Mutating a minibinder against a bacterial KilA-N protein

The target was a bacterial KilA-N DNA-binding domain-containing protein.

Target sequence: MLKNKNKKIILMPQELIENKILLIRGRKVMIDADLAAMYQVKTMALNQAVKRNIKRFPEDFMFRLTSAEKEQVITNCDNLKYLKYSPHNPYVFTEPGVAMLSTVLNSEKAVLVNIQIIRTFIKIREMIISNKELRIKLEELENKTDKKFAVVFKAIANLIGNPRRDTASRKIGFKIK

Starting minibinder: QSEEELLMNPEFKDFYLAAYEEGRRRGLDPAAFGDLLDFVLAELQQRRENGGRFESAEEFAEAIWDRFLEFLRRRRQ

Structure prediction before any mutation:
Amino acid sequence: MLKNKNKKIILMPQELIENKILLIRGRKVMIDADLAAMYQVKTMALNQAVKRNIKRFPEDFMFRLTSAEKEQVITNCDNLKYLKYSPHNPYVFTEPGVAMLSTVLNSEKAVLVNIQIIRTFIKIREMIISNKELRIKLEELENKTDKKFAVVFKAIANLIGNPRRDTASRKIGFKIK
Amino acid sequence: QSEEELLMNPEFKDFYLAAYEEGRRRGLDPAAFGDLLDFVLAELQQRRENGGRFESAEEFAEAIWDRFLEFLRRRRQ
């Protein structure tokens, strides 16, 4: 159920958004093709709109994955296996980058979906802040291994995918700012 | 018809961009720009419900800044 007092928002399943948020370089990000699919536009059209406004997307808003990063995402994220068949490395957008996309999207529907995506980022950050055990475990895993790339969305999915459960804690690697 | 949909049509993008530029000038942590988007939407929605007006996006951005900073502090950024 959408939660707005007097208004209706076009609903995108929350799990769909949550499963597409990745931790890369210590940042929560989403892949350009996944964002484009949620906005119901072609990835090329999204990237062209960004390029026309490139000064709004500094490096901490948007960056291109390395081939190693792309491979790690493919290995660790079942719902991102489609990247295996893409010949190029995708762009990814951080939370501030996704917020900036609201200024370049051309349809009301895409802007509404974008706002839902931003609210998902905010919800996840608030859950991480309020969940001390998760924050501590994520910091521990960040210090250990290269497995941190996909762990964010699995940790989030396990905790958020049980929103009716009080605590479904699992050991999960996750970068927290 | 929802008030959020009405806000999305007329001027929301210009108002958010102006607020973003103000945040840039003030050194706002980039991680807070998503919070800013959410805050700007709520402010424009309240403005329409209460009949308030701002004459330009730049005037809006300057007028809301102290309230936005308080909003951030409550979220324990």
């Amino acid at each position: 159920m959408l939660k707005n007092k007097n208004k209706k928002i076009i609903l995108m399943p929350q799990e769909l958004i949550e499963n597409k948020i990745l931790l890369i370089r210590g940042r929560k990000v989403m892949i350009d093709a996944d964002l484009a699919a949620m906005y119901q536009v072609k990835t090329m059209a999204l990237n062209q709109a960004v390029k026309r406004n490139i000064k709004r997307f500094p490096e901490d808003f948007m960056f291109r994955l390395t081939s190693a990063e792309k491979e790690q995402v493919i290995t660790n994220c079942d719902n991102l296996k489609y990247l295996k068949y893409s010949p190029h490395n995708p762009y990814v957008f951080t939370e501030p980058g996704v917020a900036m996309l609201s200024t370049v999207l051309n349809s009301e529907k895409a802007v509404l979906v974008n706002i839902q995506i931003i609210r998902t980022f905010i919800k996840i950050r608030e859950m991480i802040i309020s969940n001390k055990e998760l924050r501590i475990k994520l910091e521990e895993l960040e210090n250990k291994t290269d497995k941190k790339f996909a762990v964010v969305f699995k940790a989030i999915a396990n905790l958020i995918g049980n929103p009716r459960r009080d605590t479904a804690s699992r050991k999960i690697g996750f970068k927290i700012k | 018809q929802s008030e959020e949909e009405l806000l999305m049509n007329p001027e929301f993008k210009d108002f958010y961009l102006a607020a973003y530029e103000e945040g840039r000038r003030r050194g706002l942590d980039p991680a807070a720009f998503g919070d800013l988007l959410d805050f700007v939407l709520a402010e424009l929605q309240q403005r329409r419900e209460n009949g308030g007006r701002f004459e330009s996006a730049e005037e809006f951005a300057e007028a809301i800044w102290d309230r936005f900073l308080e909003f951030l502090r409550r979220r324990r950024q």

All structures and binding outcomes here came from computational prediction, and none was measured.

1. L37F, made on the starting design as the first baseline, sent computed binding sharply down. Leu37, in the binder's helix 3, had rested against target Ala99, Ser102, Ile115 and Ile118, while the Phe version could not be placed reliably on the target. Both side chains are hydrophobic, so the likely problem was fitting a larger, rigid ring into that spot.

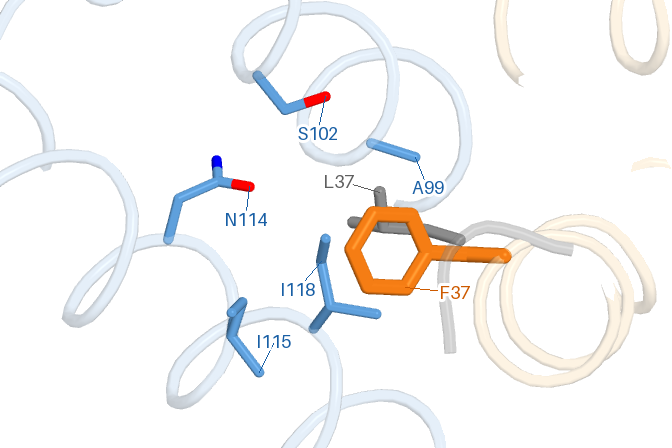
L37F, with the old side chain in gray, the new one in orange, and target Ala99, Ser102, Asn114, Ile115 and Ile118 in blue. In every panel, a dashed line is a polar contact in that particular model; some don't hold up in repeat predictions, and the text doesn't count them.

2. The F33Y design was expected to be a weaker binder than the baseline. Phe33 in helix 3 had lain against target Phe61 and Pro96, and with Tyr the binding arrangement became uncertain. Tyrosine adds only a hydroxyl, which may have been costly to bury against these nonpolar partners.

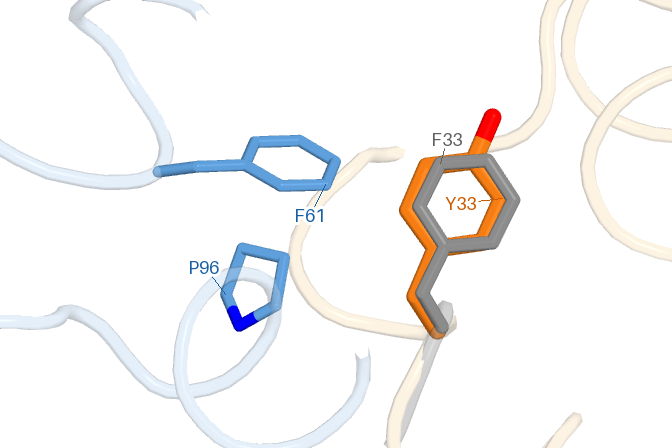
F33Y beside target Phe61 and Pro96.

3. With L17F, computed binding fell a long way. Leu17 in the binder's helix 2 had contacted target Arg56 and Met100, and the mutant gave no dependable complex. An aromatic ring can pair well with Arg or Met, so shape seemed a likelier obstacle than chemistry.

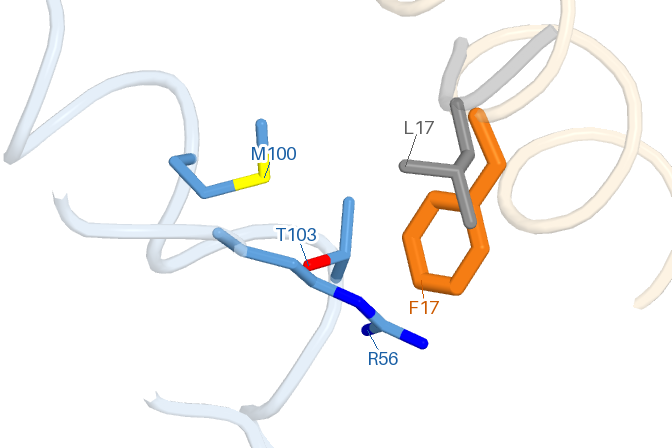
L17F overlaid on the baseline pose, with target Arg56, Met100 and Thr103.

4. F12V lowered computed binding. Phe12 in helix 2 had made no consistent contact with the target, and the Val design had no trustworthy placement, so contacts did not explain the loss. The large ring may have helped support the binder's own fold.

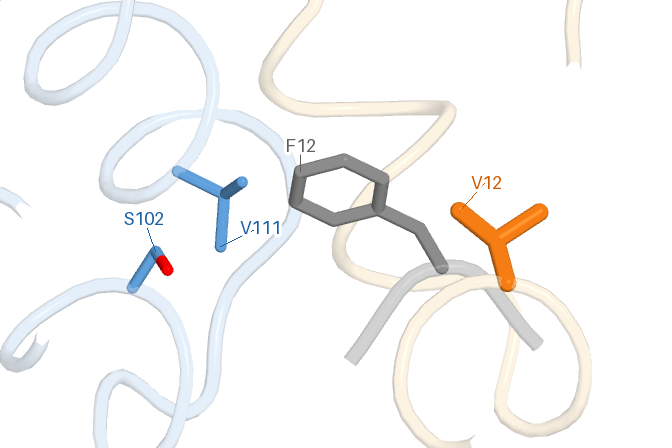
F12V superimposed on the baseline pose, near target Ser102 and Val111.

5. Q45E was expected to give a weaker binder. Gln45 in helix 3 had no regular partner on the target, yet exchanging its neutral amide for a negative charge left the complex poorly defined. No specific contact accounted for this.

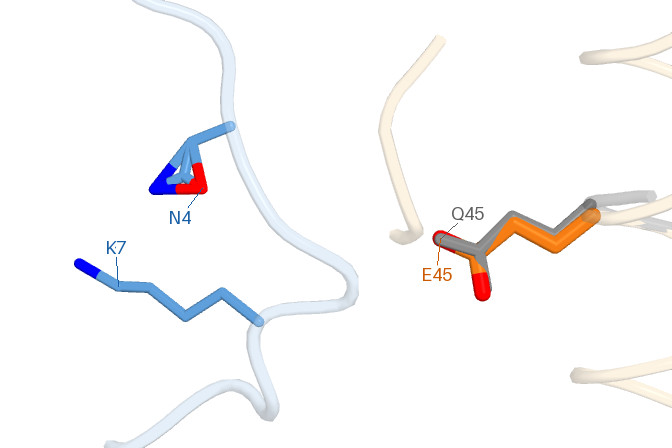
Q45E with target Asn4 and Lys7.

6. After S2Y, computed binding went down steeply. Ser2, at the start of the binder's helix 1, had only grazed target Lys7. The bulkier Tyr yielded no reliable bound structure, and such a light original contact offered little explanation for so large a drop.

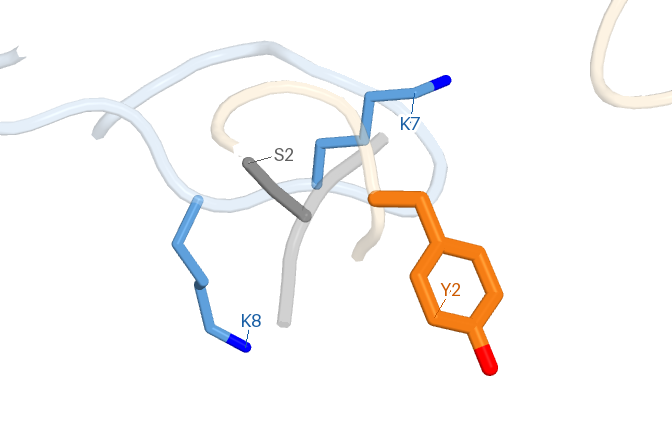
S2Y laid over the baseline pose, with target Lys7 and Lys8.

7. With A31D, computed binding went up sharply, and this design became the baseline. Binder residue 31, in helix 3, hydrogen-bonded through its backbone to target Arg125 both before and after, so that bond did not explain the gain. The new negative charge may have suited the nearby basic surface, or stabilized the start of the helix, as Asp often does.

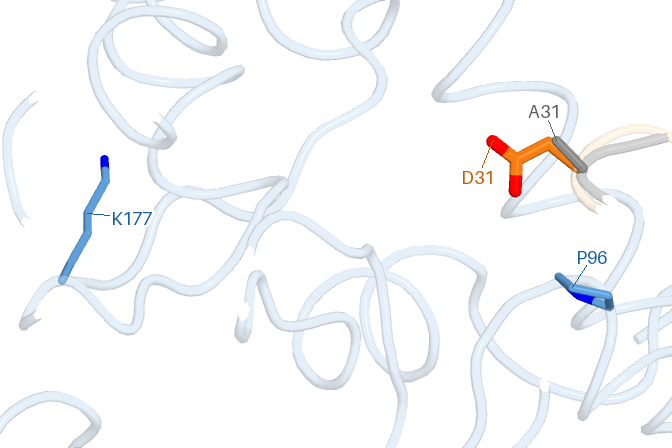
A31D with target Pro96 and Lys177.

8. E21W, added to the A31D baseline, lowered computed binding. Glu21 in helix 2 had no lasting target contact, and Trp merely brushed target Lys55. Elsewhere, binder Glu4 picked up target Ile9 but came close to the like-charged Glu108, and binder Arg75 stopped packing against target Ile122. The big ring apparently buried too little surface to offset these changes.

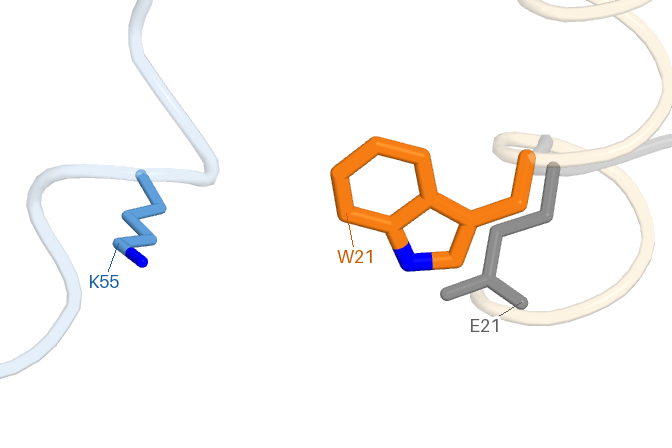
E21W near target Lys55.

9. L37F, this time with Asp31 in place, was expected to make a much weaker binder. Leu37 had still been seated against target Ala99, Ser102, Ile115 and Ile118, and Phe again left no convincing complex. The same result on two baselines suggested a local problem of fit.

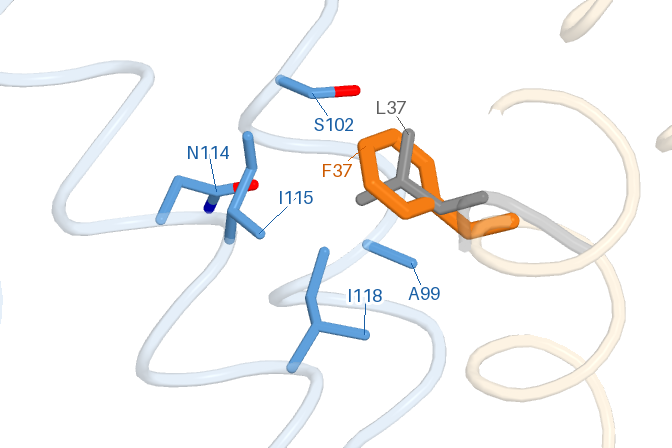
L37F among target Ala99, Ser102, Asn114, Ile115 and Ile118.

10. L37V took computed binding far below the baseline. Val37 kept contact with target Ala99, Ile115 and Ile118 but no longer reached Ser102, and binder Arg75 lost its salt bridge to target Glu126. Valine is shorter than leucine and less comfortable in a helix. Together with L37F, this implied that the site favored leucine's particular length and shape, and that hydrophobicity alone was insufficient.

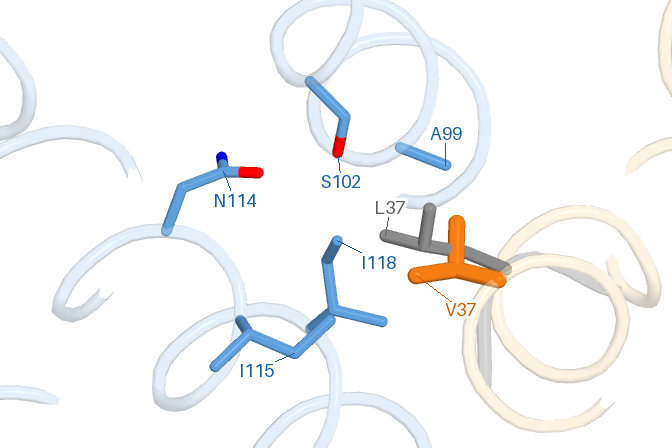
L37V with target Ala99, Ser102, Asn114, Ile115 and Ile118.

11. The M8H design was expected to be a far weaker binder. Met8 in helix 1 had leaned on target Glu108 and Val111, whereas the His version had no well-defined binding mode. A flexible, nonpolar Met can mold itself to a surface, which a stiffer, more polar imidazole probably could not do here.

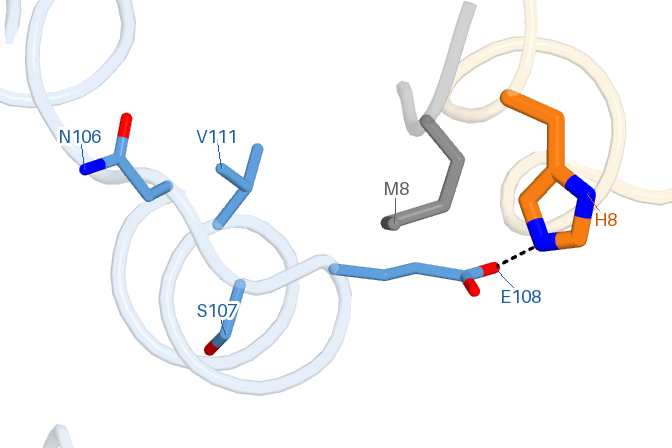
M8H beside target Asn106, Ser107, Glu108 and Val111.

12. G34N caused a large drop in computed binding. Gly34 in the binder's helix 3 had lightly touched target Glu95, Ala99, Ile118 and Ile122, and with Asn the binder's position became unreliable. The helix likely passed so close to the target that there was little room for a side chain.

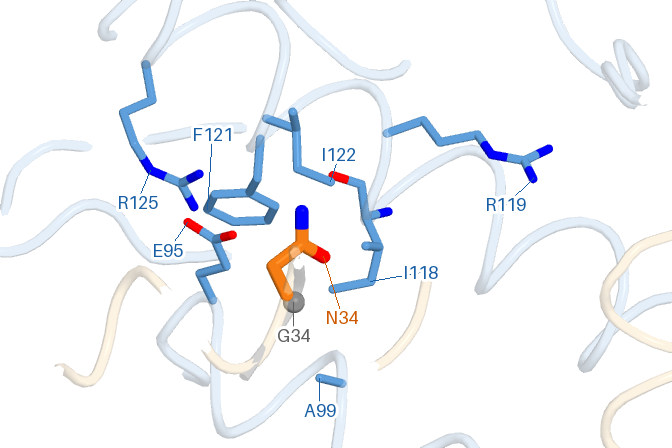
G34N overlaid on the baseline pose, with target residues including Glu95, Ala99, Ile118 and Ile122.

13. Y20I was expected to make a much stronger binder, and it joined A31D in the baseline. Tyr20 in helix 2 had contacted target Phe61 and Met100, and Ile kept both while adding Ala99. Binder Arg24 also settled against target Pro58 and Phe61, and binder Tyr16 traded target Thr103 for Ser102. Meanwhile, binder Phe33 lost target Phe61, and binder Asp35 no longer sat near the like-charged target Glu95. A compact, wholly nonpolar side chain probably suited this hydrophobic patch and let its neighbors seat better.

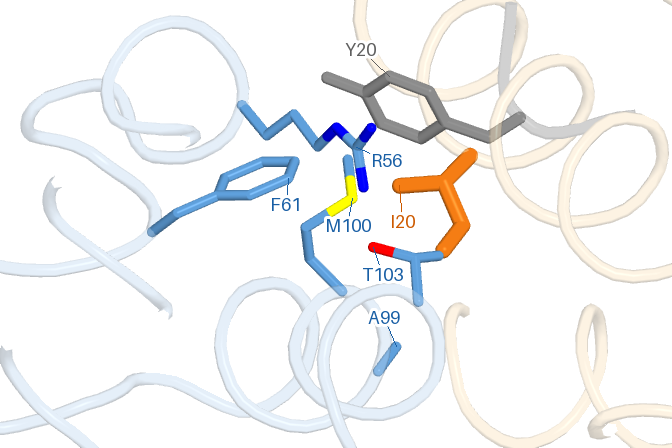
Y20I with target Arg56, Phe61, Ala99, Met100 and Thr103.

14. With L41Q on the Y20I/A31D baseline, computed binding fell heavily. Leu41 in helix 3 had only skimmed target Ile115 and Arg119. Gln packed against Ile115, but the binder shifted. Its Leu37 gained target Ala99 and Ser102, while its Glu3 lost a salt bridge to target Arg119, its Glu4 left target Leu112, and its Lys13 lost a hydrogen bond to the backbone of target Leu105. A polar amide beside a hydrophobic surface may have prompted this costly rearrangement.

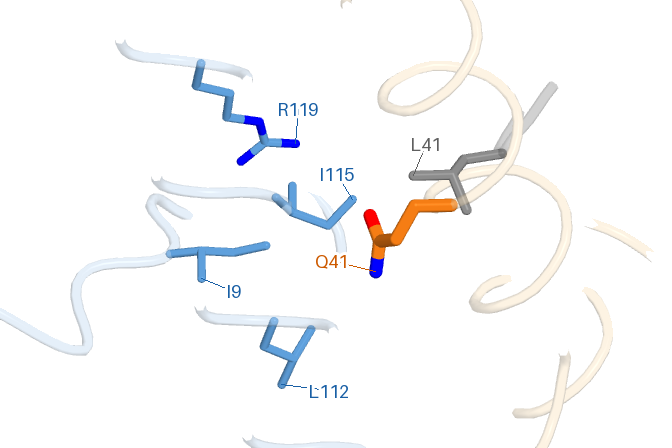
L41Q with target Ile9, Leu112, Ile115 and Arg119.

15. L7F was expected to yield a weaker binder. In helix 1, both Leu7 and Phe7 lay against target Val111 and Ile115, so the contacts alone gave no reason for the decline. The flat ring may have meshed less well with these branched side chains.

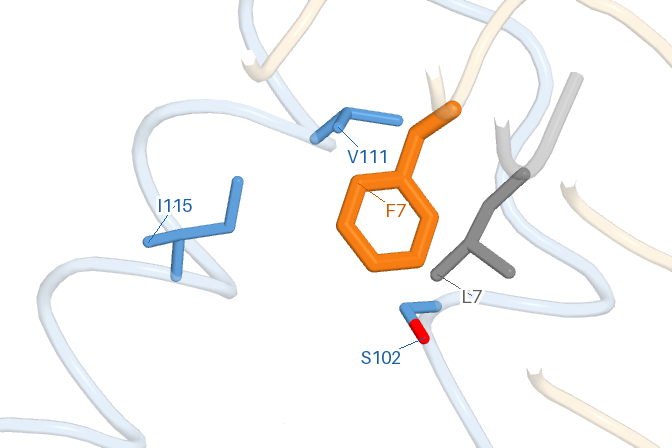
L7F beside target Ser102, Val111 and Ile115.

16. R75W brought computed binding down. Arg75 in helix 4 had been in marginal contact with target Ile122, and Trp found no stable partner. Binder Leu41 gained target Ile115, but binder Tyr16 lost its packing against target Ala99 and Ser102, and binder Glu4 approached the like-charged target Glu108. The added bulk seemed to unsettle the interface without contributing to it.

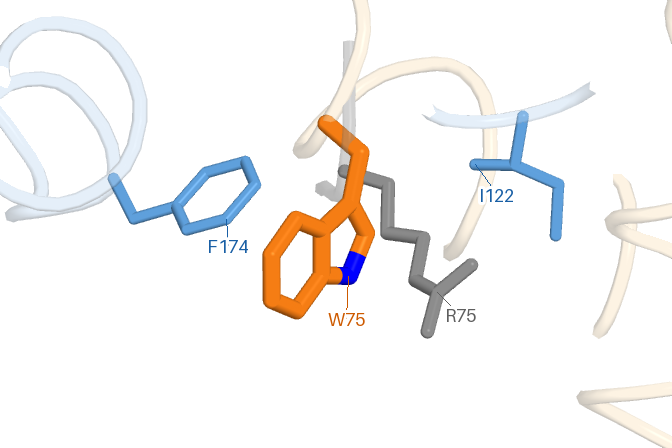
R75W with target Ile122 and Phe174.

17. The G34Y design was expected to be a much weaker binder. Gly34 had made a backbone hydrogen bond to target Glu95. Tyr replaced it with packing against target Glu95, Val98, Ile118, Phe121 and Ile122, and the baseline's salt bridge between binder Asp31 and target Lys28 disappeared. Like Asn, Tyr probably prevented the close approach of helix 3, at a cost that its new contacts did not repay.

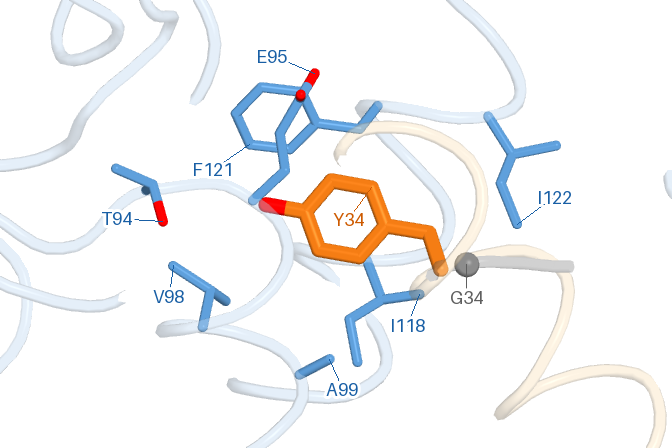
G34Y among target residues including Glu95, Val98, Ile118, Phe121 and Ile122.

18. With E4D, computed binding went down. Glu4 in helix 1 had stretched across target Glu108, Val111 and Leu112. Asp kept only the packing against Leu112, and its charge sat near that of Glu108. The extra methylene of Glu likely supplied nonpolar contact while letting the carboxylates stay apart.

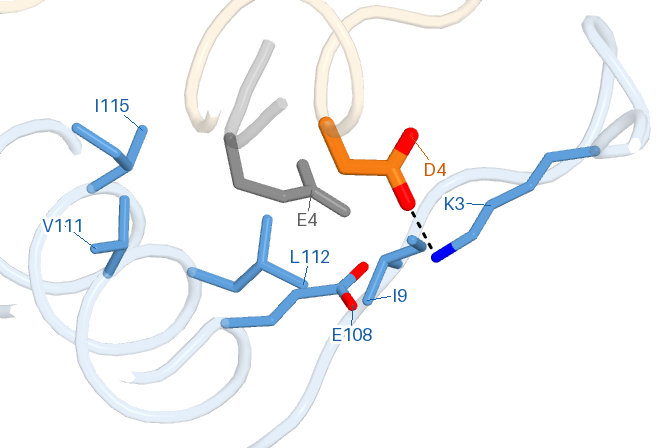
E4D with target residues including Glu108, Val111 and Leu112.

The best design overall was Y20I/A31D, which had a confidently predicted interface and was expected to be a far stronger binder than the start.

Final sequence: QSEEELLMNPEFKDFYLAAIEEGRRRGLDPDAFGDLLDFVLAELQQRRENGGRFESAEEFAEAIWDRFLEFLRRRRQ

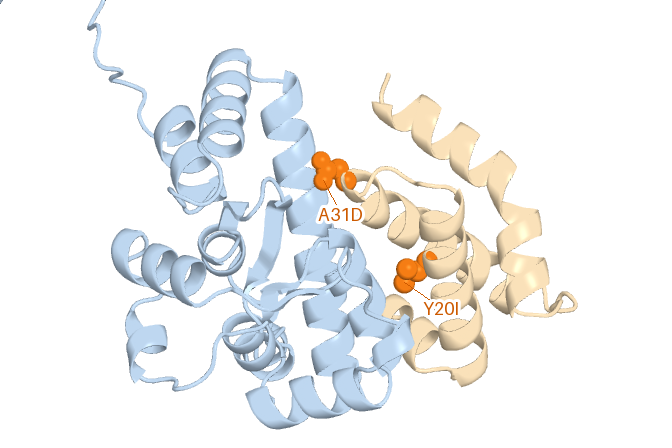
The whole final complex, with the target in pale blue, the binder in pale orange and the Y20I/A31D side chains as orange spheres.

For this target, the predictions favored a core of closely fitted, mostly aliphatic side chains. On binder helix 2, that meant Ile20 against target Phe61, Ala99 and Met100, with Leu17 against target Arg56, Met100 and Thr103. On helix 3, it meant Leu37 against target Ile115 and Ile118, Phe33 against target Pro96, a nonpolar Leu41, and Gly34 where the backbone met target Glu95. On helix 1, Leu7, a flexible Met8 and a full-length Glu4 covered the target surface around Glu108, Val111 and Ile115.

The favored design surrounded this core with complementary charges. Binder Asp31 paired with target Lys28, binder Asp35 with target Arg125, binder Glu3 and Asp38 with target Arg119, and binder Arg24 with target Asp60, while binder Lys13 and Tyr16 hydrogen-bonded to the target's backbone. Of these polar residues, only Asp31 was tested by mutation.

The predictions argued against Phe at binder positions 7, 17 and 37, shorter side chains at 4 and 37, more polar ones at 8, 33 and 41, and added bulk at 34. They also disfavored large aromatics at the peripheral positions 2, 21 and 75, and preferred keeping Phe12 and Gln45 even though neither had a consistent partner on the target.